The target was an RNA pyrophosphohydrolase from Verrucomicrobiota, possibly a single domain of it. Its site was formed largely by loops and helical segments, where hydrophobic side chains lay among arginines and lysines.

Target sequence: MTCCAAVPDQPGVQPQHLRDKNGAPPNLRGPMEFPPATPIVYRPNVAAILMNQEDRIFVAERINIRGAWQFPQGGIDEGEDAETALFRELAEEIGVSRDRLQVLERRDGYRYAFTKNRLKYGIYGGQEQTYFRCRFTGTDADFNLAATHQEFAQWRWILPHEFQMTWVPRFKRAVYRAVFADFFGIELEMPRD

Starting minibinder, 63 residues: MKVTRTERYLSIEPDGESYLYIIDLNADPGKPDPVYKYDAEGEEVELTPEENFDLLFEFLDLR

The predicted pose of the binder on its target:
Amino acid sequence: MTCCAAVPDQPGVQPQHLRDKNGAPPNLRGPMEFPPATPIVYRPNVAAILMNQEDRIFVAERINIRGAWQFPQGGIDEGEDAETALFRELAEEIGVSRDRLQVLERRDGYRYAFTKNRLKYGIYGGQEQTYFRCRFTGTDADFNLAATHQEFAQWRWILPHEFQMTWVPRFKRAVYRAVFADFFGIELEMPRD
Amino acid sequence: MKVTRTERYLSIEPDGESYLYIIDLNADPGKPDPVYKYDAEGEEVELTPEENFDLLFEFLDLR
């Protein structure tokens, strides 16, 4: 059963004529003052570097964001350890079962903050990722991007140096740079403004 | 953050700013800039392609 059978149909803002709302801004009197920044609560998350027998890494393109190639990733559920979350997320996102994977290396503590004062689930202002490097011992036939809710449109095997930082939004780039340096000794070029 | 969704558009009003963001969920796959930004007067504010990509990524995790 698909988990995204319907998006609620809500009345929304009509983009073509936003000025039709009387042209008046939201009635905010004076500049808003914000309290001093609250320390960020980071959501625990796992990410997977899958390597095939040719030492290529698995990347997948987000189904709704053209050009956004990334590693599989997902949140760690309450009471779940990171390795359990890794295997669950890989099964859900790309259809790969645990018996196709050998965990080779784990590194913790890769953090990024969200922008726009965004809070995920009302609490998290960012994510803290544990990265696992895994040997993939299966074949391409094992991948099923539609195993549950399809998050990715397609996937590729690439050499690590082929990864492009332009695939990654700016708020995640420091993490990707650190991950490639730590796991591969590669210094990804940061795109200019 | 106020979020409203129709079948075609996702509308976002982040806390702490008076900008309105609209994402065209049915944008042509060949057009990479589906995010629109409007100021408090309703005037469109131009986004660079990189800003568009960042905002798209940021806002599509709102569920």
């Amino acid at each position: 059963m698909t988990c995204c059978a319907a998006v609620p149909d809500q009345p929304g803002v009509q983009p073509q004529h936003l000025r039709d709302k009387n042209g008046a801004p939201p009635n905010l009197r004076g500049p808003m003052e914000f309290p001093p920044a609250t320390p960020i609560v980071y959501r625990p998350n796992v990410a997977a570097i899958l390597m095939n027998q040719e030492d290529r890494i698995f990347v997948a393109e987000r189904i709704n964001i053209r050009g956004a190639w990334q590693f599989p990733q997902g949140g760690i559920d309450e009471g779940e350890d990171a390795e359990t979350a890794l295997f669950r997320e890989l099964a859900e996102e790309i259809g790969v079962s645990r018996d196709r994977l050998q965990v080779l290396e784990r590194r913790d503590g890769y953090r990024y903050a969200f922008t726009k004062n965004r809070l995920k689930y009302g609490i998290y202002g960012g994510q803290e990722q544990t990265y696992f490097r895994c040997r993939f011992t299966g074949t391409d036939a094992d991948f099923n991007l539609a195993a549950t809710h399809q998050e990715f449109a397609q996937w590729r095997w690439i050499l690590p140096h082929e990864f492009q930082m332009t695939w990654v939004p700016r708020f995640k780039r420091a993490v990707y740079r650190a991950v490639f340096a730590d796991f591969f000794g590669i210094e990804l070029e940061m795109p200019r403004d | 953050m106020k979020v409203t969704r129709t079948e075609r558009y996702l509308s976002i009003e982040p806390d702490g700013e008076s900008y309105l963001y609209i994402i065209d969920l049915n944008a042509d796959p060949g057009k990479p800039d589906p995010v629109y930004k409007y100021d408090a007067e309703g005037e469109e504010v131009e986004l660079t392609p990189e800003e568009n990509f960042d905002l798209l990524f940021e806002f599509l995790d709102l569920r």

Nothing here rests on binding measurements; every structure and effect was predicted. Each variant was compared with the reference, the best design up to that point.

## Phe57 to Arg

Phe57, in the binder's helix, lay against the target's Arg62, Ile65, Ala68, Pro169 and Lys172. Arginine was predicted to diminish binding. The variant could not be placed reliably, but a positive charge between two basic target residues was plausibly repelled.

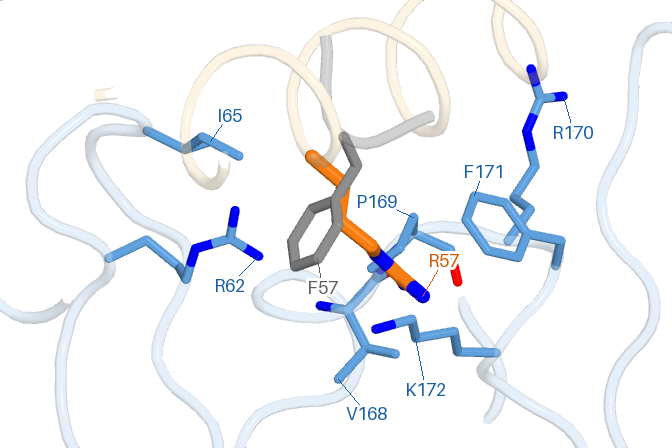
Phe57 to Arg on the earlier pose, with the old side chain gray, the new one orange, and target residues including Arg62, Ile65 and Lys172 blue. Throughout, dashed lines are the polar contacts of just the one model drawn; the discussion ignores those that don't recur across predictions.

## Glu58 to Arg

The binder's helical Glu58 touched target Phe114, Thr115, Arg118 and Phe171, hydrogen-bonding to Thr115 and Arg118 and forming a salt bridge with the latter. The swap was computed to be unfavorable. No dependable pose emerged; reversing the charge probably turned attraction to Arg118 into repulsion.

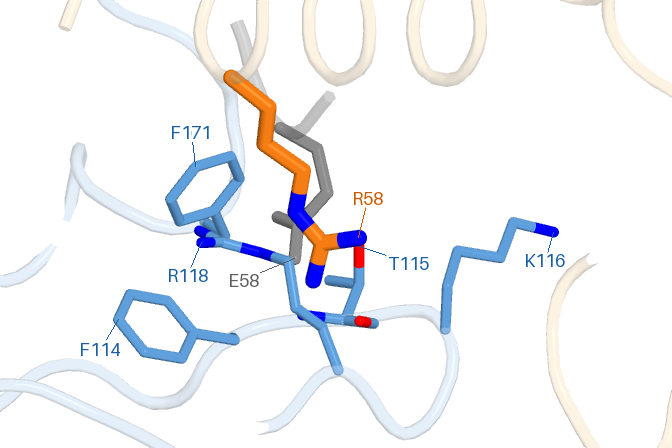
Glu58 to Arg on the earlier pose, beside target Phe114, Thr115 and Arg118.

## Asp54 to Tyr

Asp54, on the same helix, contacted target Pro169 and held Arg170 through a salt bridge and a hydrogen bond to its backbone. The tyrosine variant was expected to be a weaker binder. Its placement was uncertain, but a bulky neutral ring presumably could not replace the small carboxylate.

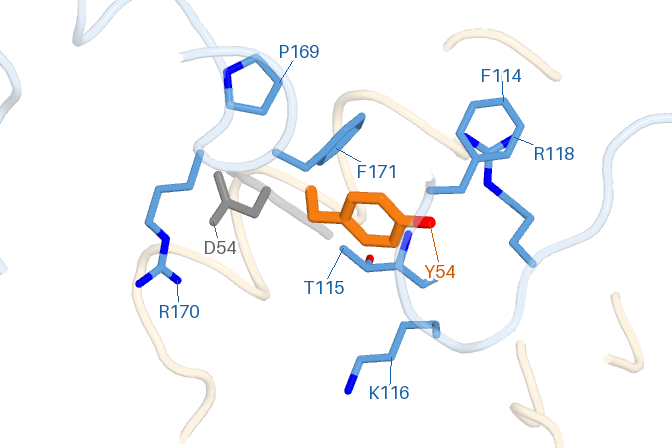
Asp54 to Tyr on the earlier pose, near target Pro169, Arg170 and Phe171.

## Phe53 to Trp

The binder's helical Phe53 nestled among target Ile65, Ala68, Trp167, Val168 and Pro169. Tryptophan was predicted to be deleterious. The complex was poorly defined, perhaps because the larger ring did not fit this hydrophobic patch.

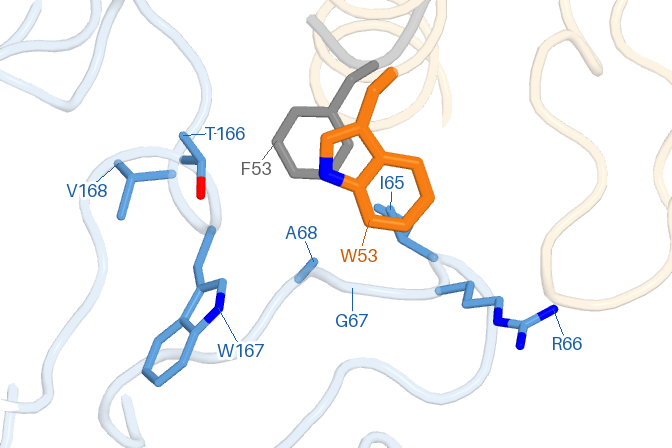
Phe53 to Trp on the earlier pose, among target Ile65, Ala68 and Trp167.

## Asp15 to Gln

Asp15, in a binder loop, hydrogen-bonded through its backbone to target Asn117. Glutamine was predicted to be neutral and was not kept. The pose shifted but the bond survived, probably because it needed no particular side chain.

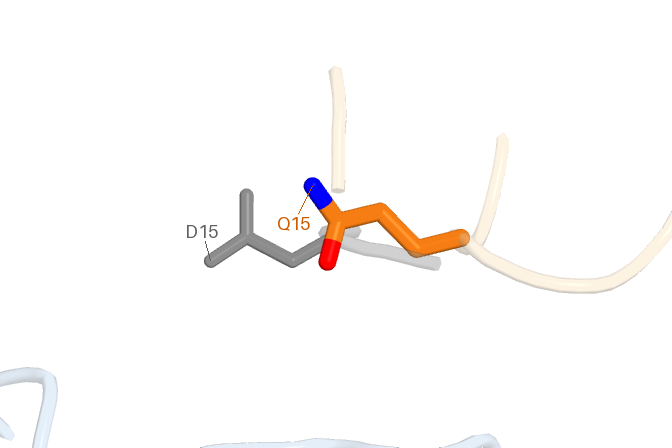
Asp15 to Gln, with no target residue close enough to draw.

## Glu41 to Thr

The binder's loop residue Glu41 only grazed target Gly23 and Pro25. Predicted binding stayed about the same, so the reference stood. The binder moved and threonine made no lasting contact, suggesting that this edge contributed little.

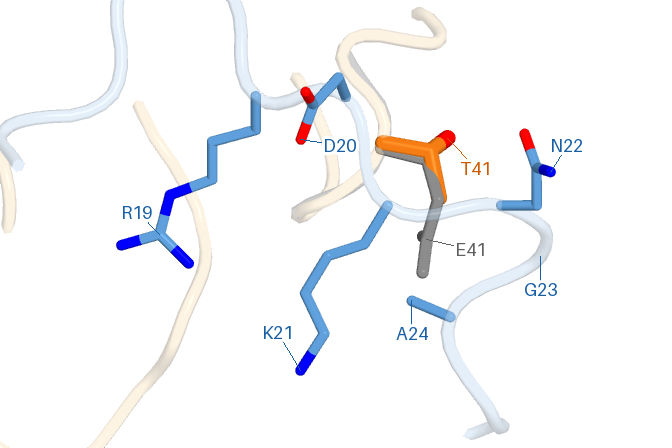
Glu41 to Thr near target Asn22 and Gly23, with the old binder overlaid on the new pose.

## Ile12 to Val

Ile12, in the binder's second strand, had no consistent contact with the target. Valine was predicted to boost binding greatly, and this variant became the reference.

Valine made no steady contact either, but the pose changed. Binder Glu17 traded its salt bridge with target Lys116 for one with Arg118, binder Phe59 settled against that arginine, and the backbone of binder Asp61 bonded to target Lys120. Binder Met1 and Asp15 lost their contacts with target Arg118 and Asn117, respectively. The smaller side chain may have acted indirectly, by adjusting the binder's own packing.

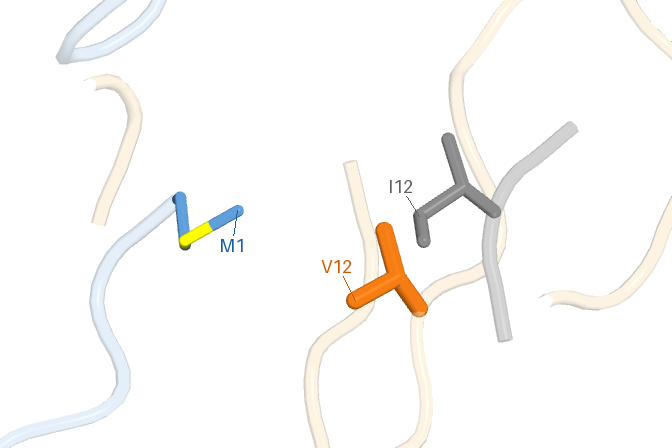
Ile12 to Val, with the target's Met1.

## Phe53 to Met

Binder Phe53 still occupied the patch around target Ile65, Trp167 and Pro169. Methionine was computed to be strongly unfavorable and gave no trustworthy pose. Together with the tryptophan result, this suggested that the patch needed the shape of a phenyl ring as well as hydrophobicity.

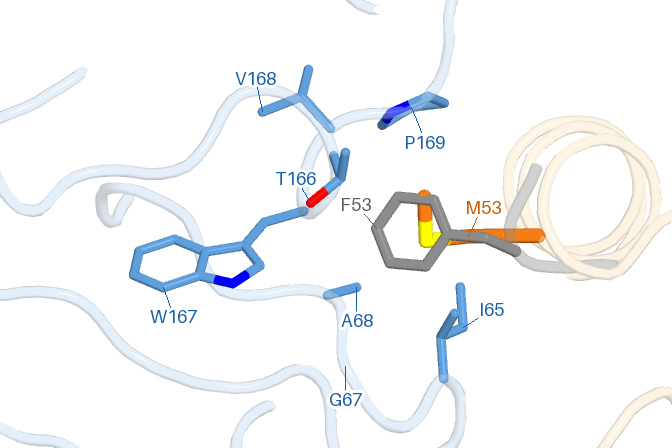
Phe53 to Met, among target Ile65, Trp167 and Pro169.

## Phe57 to Asn

Binder Phe57 now touched target Ile65, Ala68, Pro169 and Lys172. The asparagine variant was expected to be a much stronger binder and became the reference, retaining Val12.

Asn57 kept contact with target Ile65 and Pro169 and hydrogen-bonded to Arg62. In the shifted pose, binder Phe53 exchanged target Val168 for Gly67. Two like-charge pairings also disappeared: binder Lys37 with target Lys116, and binder Glu50 with target Asp193. A small neutral amide probably suited these basic surroundings better than either phenylalanine or arginine.

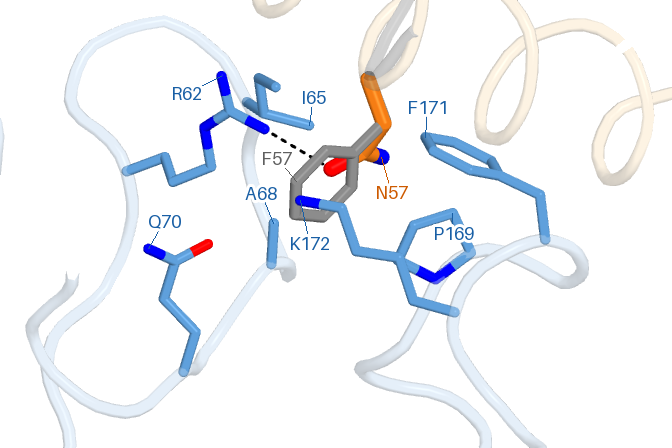
Phe57 to Asn, beside target Arg62, Ile65 and Pro169.

## Glu51 to Gln

Glu51 sat in the binder's helix without engaging the target. The swap was predicted to be neutral and was set aside. Despite a change in pose, glutamine stayed unengaged, so the charge apparently mattered little.

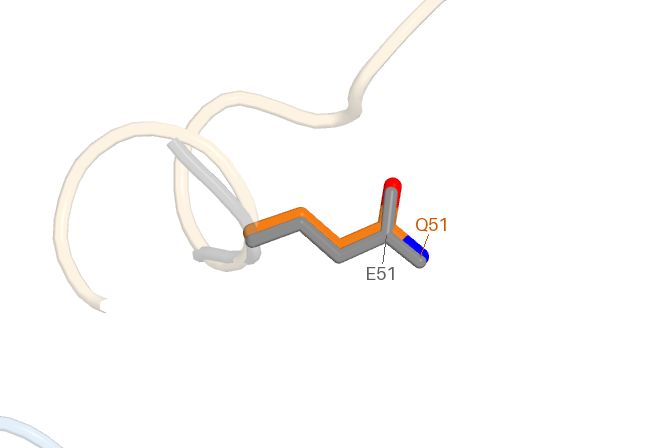
Glu51 to Gln, with the old binder overlaid on the new pose.

## Pro32 to Asp

Pro32, in a binder loop, had no regular target partner. Aspartate was computed to be neither favorable nor unfavorable and was not adopted. It found no partner either, though a shift brought binder Pro29 against target Arg66, without evident benefit.

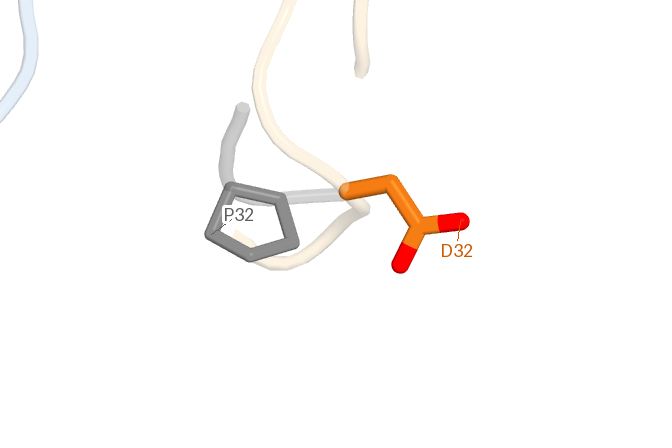
Pro32 to Asp, with no target residue in drawing range.

## Glu7 to Asp

The binder's loop residue Glu7 lay outside the interface. The variant was expected to bind about as well as the reference, which stayed. The pose moved, but aspartate also remained outside, which probably explained the tolerance.

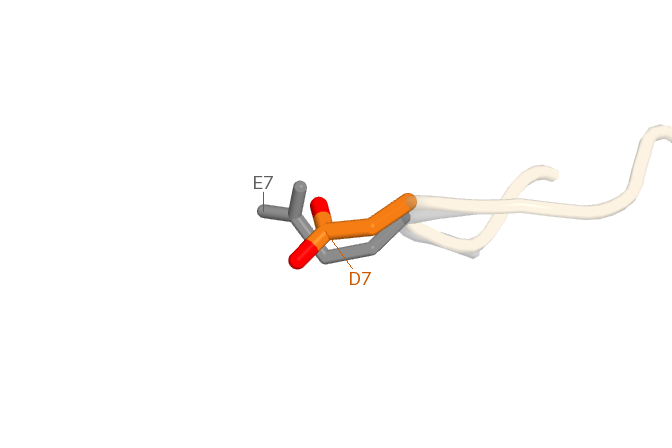
Glu7 to Asp, with only the binder in view.

## Arg63 to Ala

Arg63, at the binder's C-terminus, hydrogen-bonded through its backbone to target Lys120. Alanine was predicted to be beneficial and joined Val12 and Asn57 in the reference. The binder shifted and Ala63 held no stable contact, so the contacts did not explain the gain. Removing a positive charge near a basic surface may have helped.

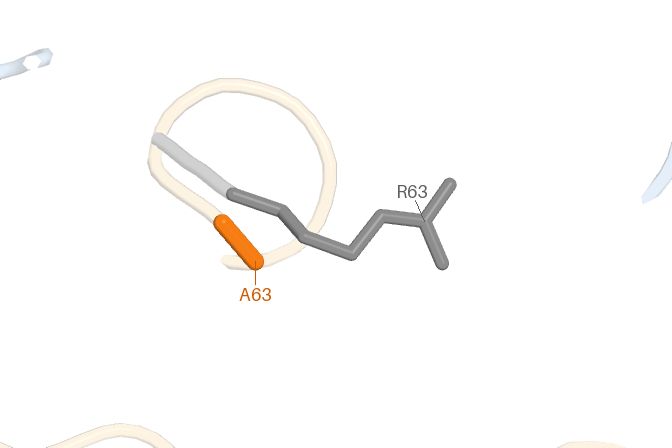
Arg63 to Ala, with no target residue near enough to show.

## Pro29 to Gly

The backbone of Pro29, in a binder loop, hydrogen-bonded to target Arg66. Glycine was predicted to be neutral and was not carried forward. It merely brushed Arg66, while binder Glu50 approached the like-charged target Asp193. The lost bond was apparently dispensable.

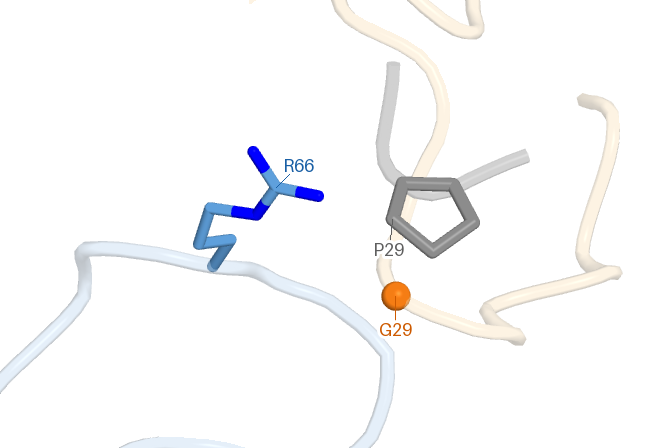
Pro29 to Gly, beside target Arg66.

## Glu17 to Ser

From another binder loop, Glu17 formed a salt bridge with target Arg118. Serine was predicted to diminish binding. In the altered pose it had no steady partner, and binder Glu50 again neared target Asp193. That approach had been tolerated in the previous variant, making the lost bridge the likelier cause.

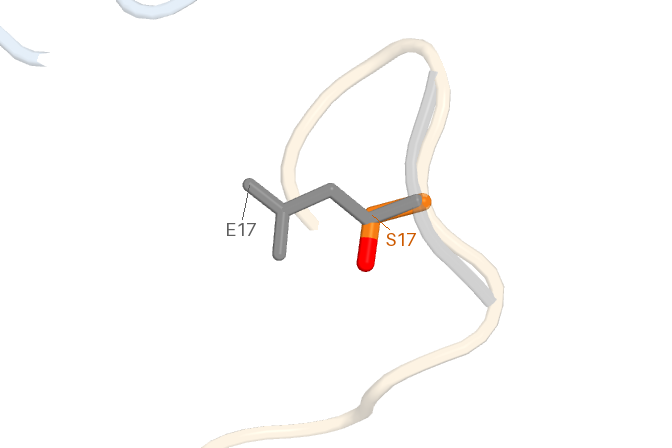
Glu17 to Ser, with the old binder overlaid on the new pose.

## Phe59 to Asp

The binder's helical Phe59 rested against target Arg118. Aspartate was predicted to be highly deleterious. It formed a salt bridge with Arg118, while binder Glu17 lost its own. The rearranged binder also set Leu10 against target Asn117, Val12 against target Lys116, and Glu13 in a salt bridge with target Arg29. These gains seemingly could not replace an aromatic ring lying against arginine.

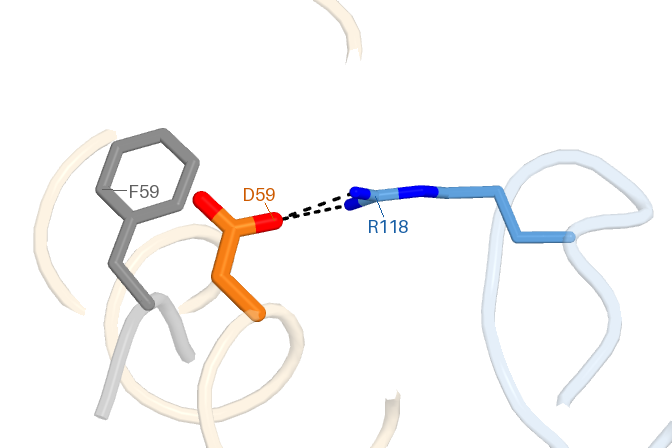
Phe59 to Asp, beside target Arg118.

## Leu60 to Lys

Leu60, late in the binder's helix, leaned on target Ile65. The lysine variant was expected to be a far weaker binder. After a shift, lysine still touched Ile65 and bonded to the backbone of target Ile63, but its charge lay near target Arg62. Repulsion probably outweighed the new bond.

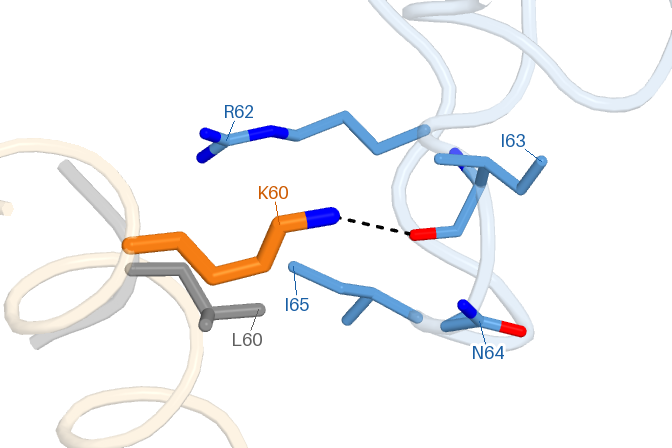
Leu60 to Lys, near target Arg62, Ile63 and Ile65.

## Glu58 to Pro

Binder Glu58 still contacted target Phe114 and Phe171, bonded to Thr115 and paired with Arg118. Proline was computed to be very unfavorable. No reliable pose resulted. Like arginine, proline removed the carboxylate, and it may also have distorted the helix.

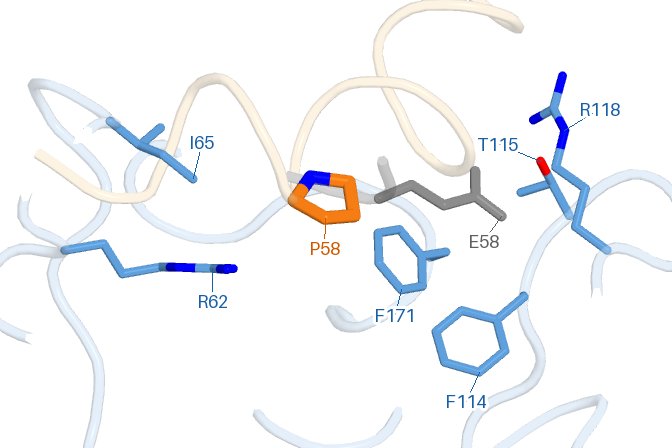
Glu58 to Pro on the earlier pose, near target Phe114, Thr115, Arg118 and Phe171.

## What the target wanted

The best design combined Ile12 to Val, Phe57 to Asn and Arg63 to Ala. It was expected to be a much stronger binder than the start, and its interface was modelled with confidence.

Final sequence: MKVTRTERYLSVEPDGESYLYIIDLNADPGKPDPVYKYDAEGEEVELTPEENFDLLNEFLDLA

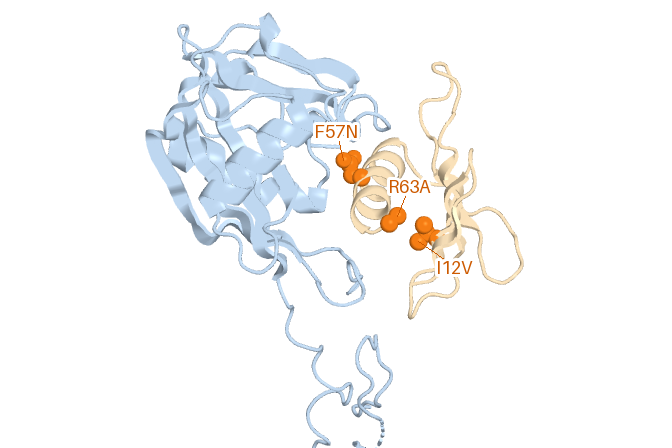
The final complex, with the target pale blue, the binder pale orange and the changed side chains as orange spheres.

The predictions favored a binder helix that mixed acidic and hydrophobic side chains. Binder Asp54 paired with target Arg170, and binder Glu58 with target Thr115 and Arg118. That last arginine also drew on the binder's acidic Glu17 and aromatic Phe59. Binder position 53 did best with phenylalanine, 57 with a small neutral amide facing target Arg62, and 60 with leucine against target Ile65. Binder Leu56, Asp61 and Leu62 extended the interface but were never varied. Away from direct contact, valine at 12 and alanine at 63 were preferred.

The predictions disfavored positive charge at binder positions 57, 58 and 60, proline at 58, a larger or more flexible residue at 53, and loss of the acid at 17 or 54 or the ring at 59.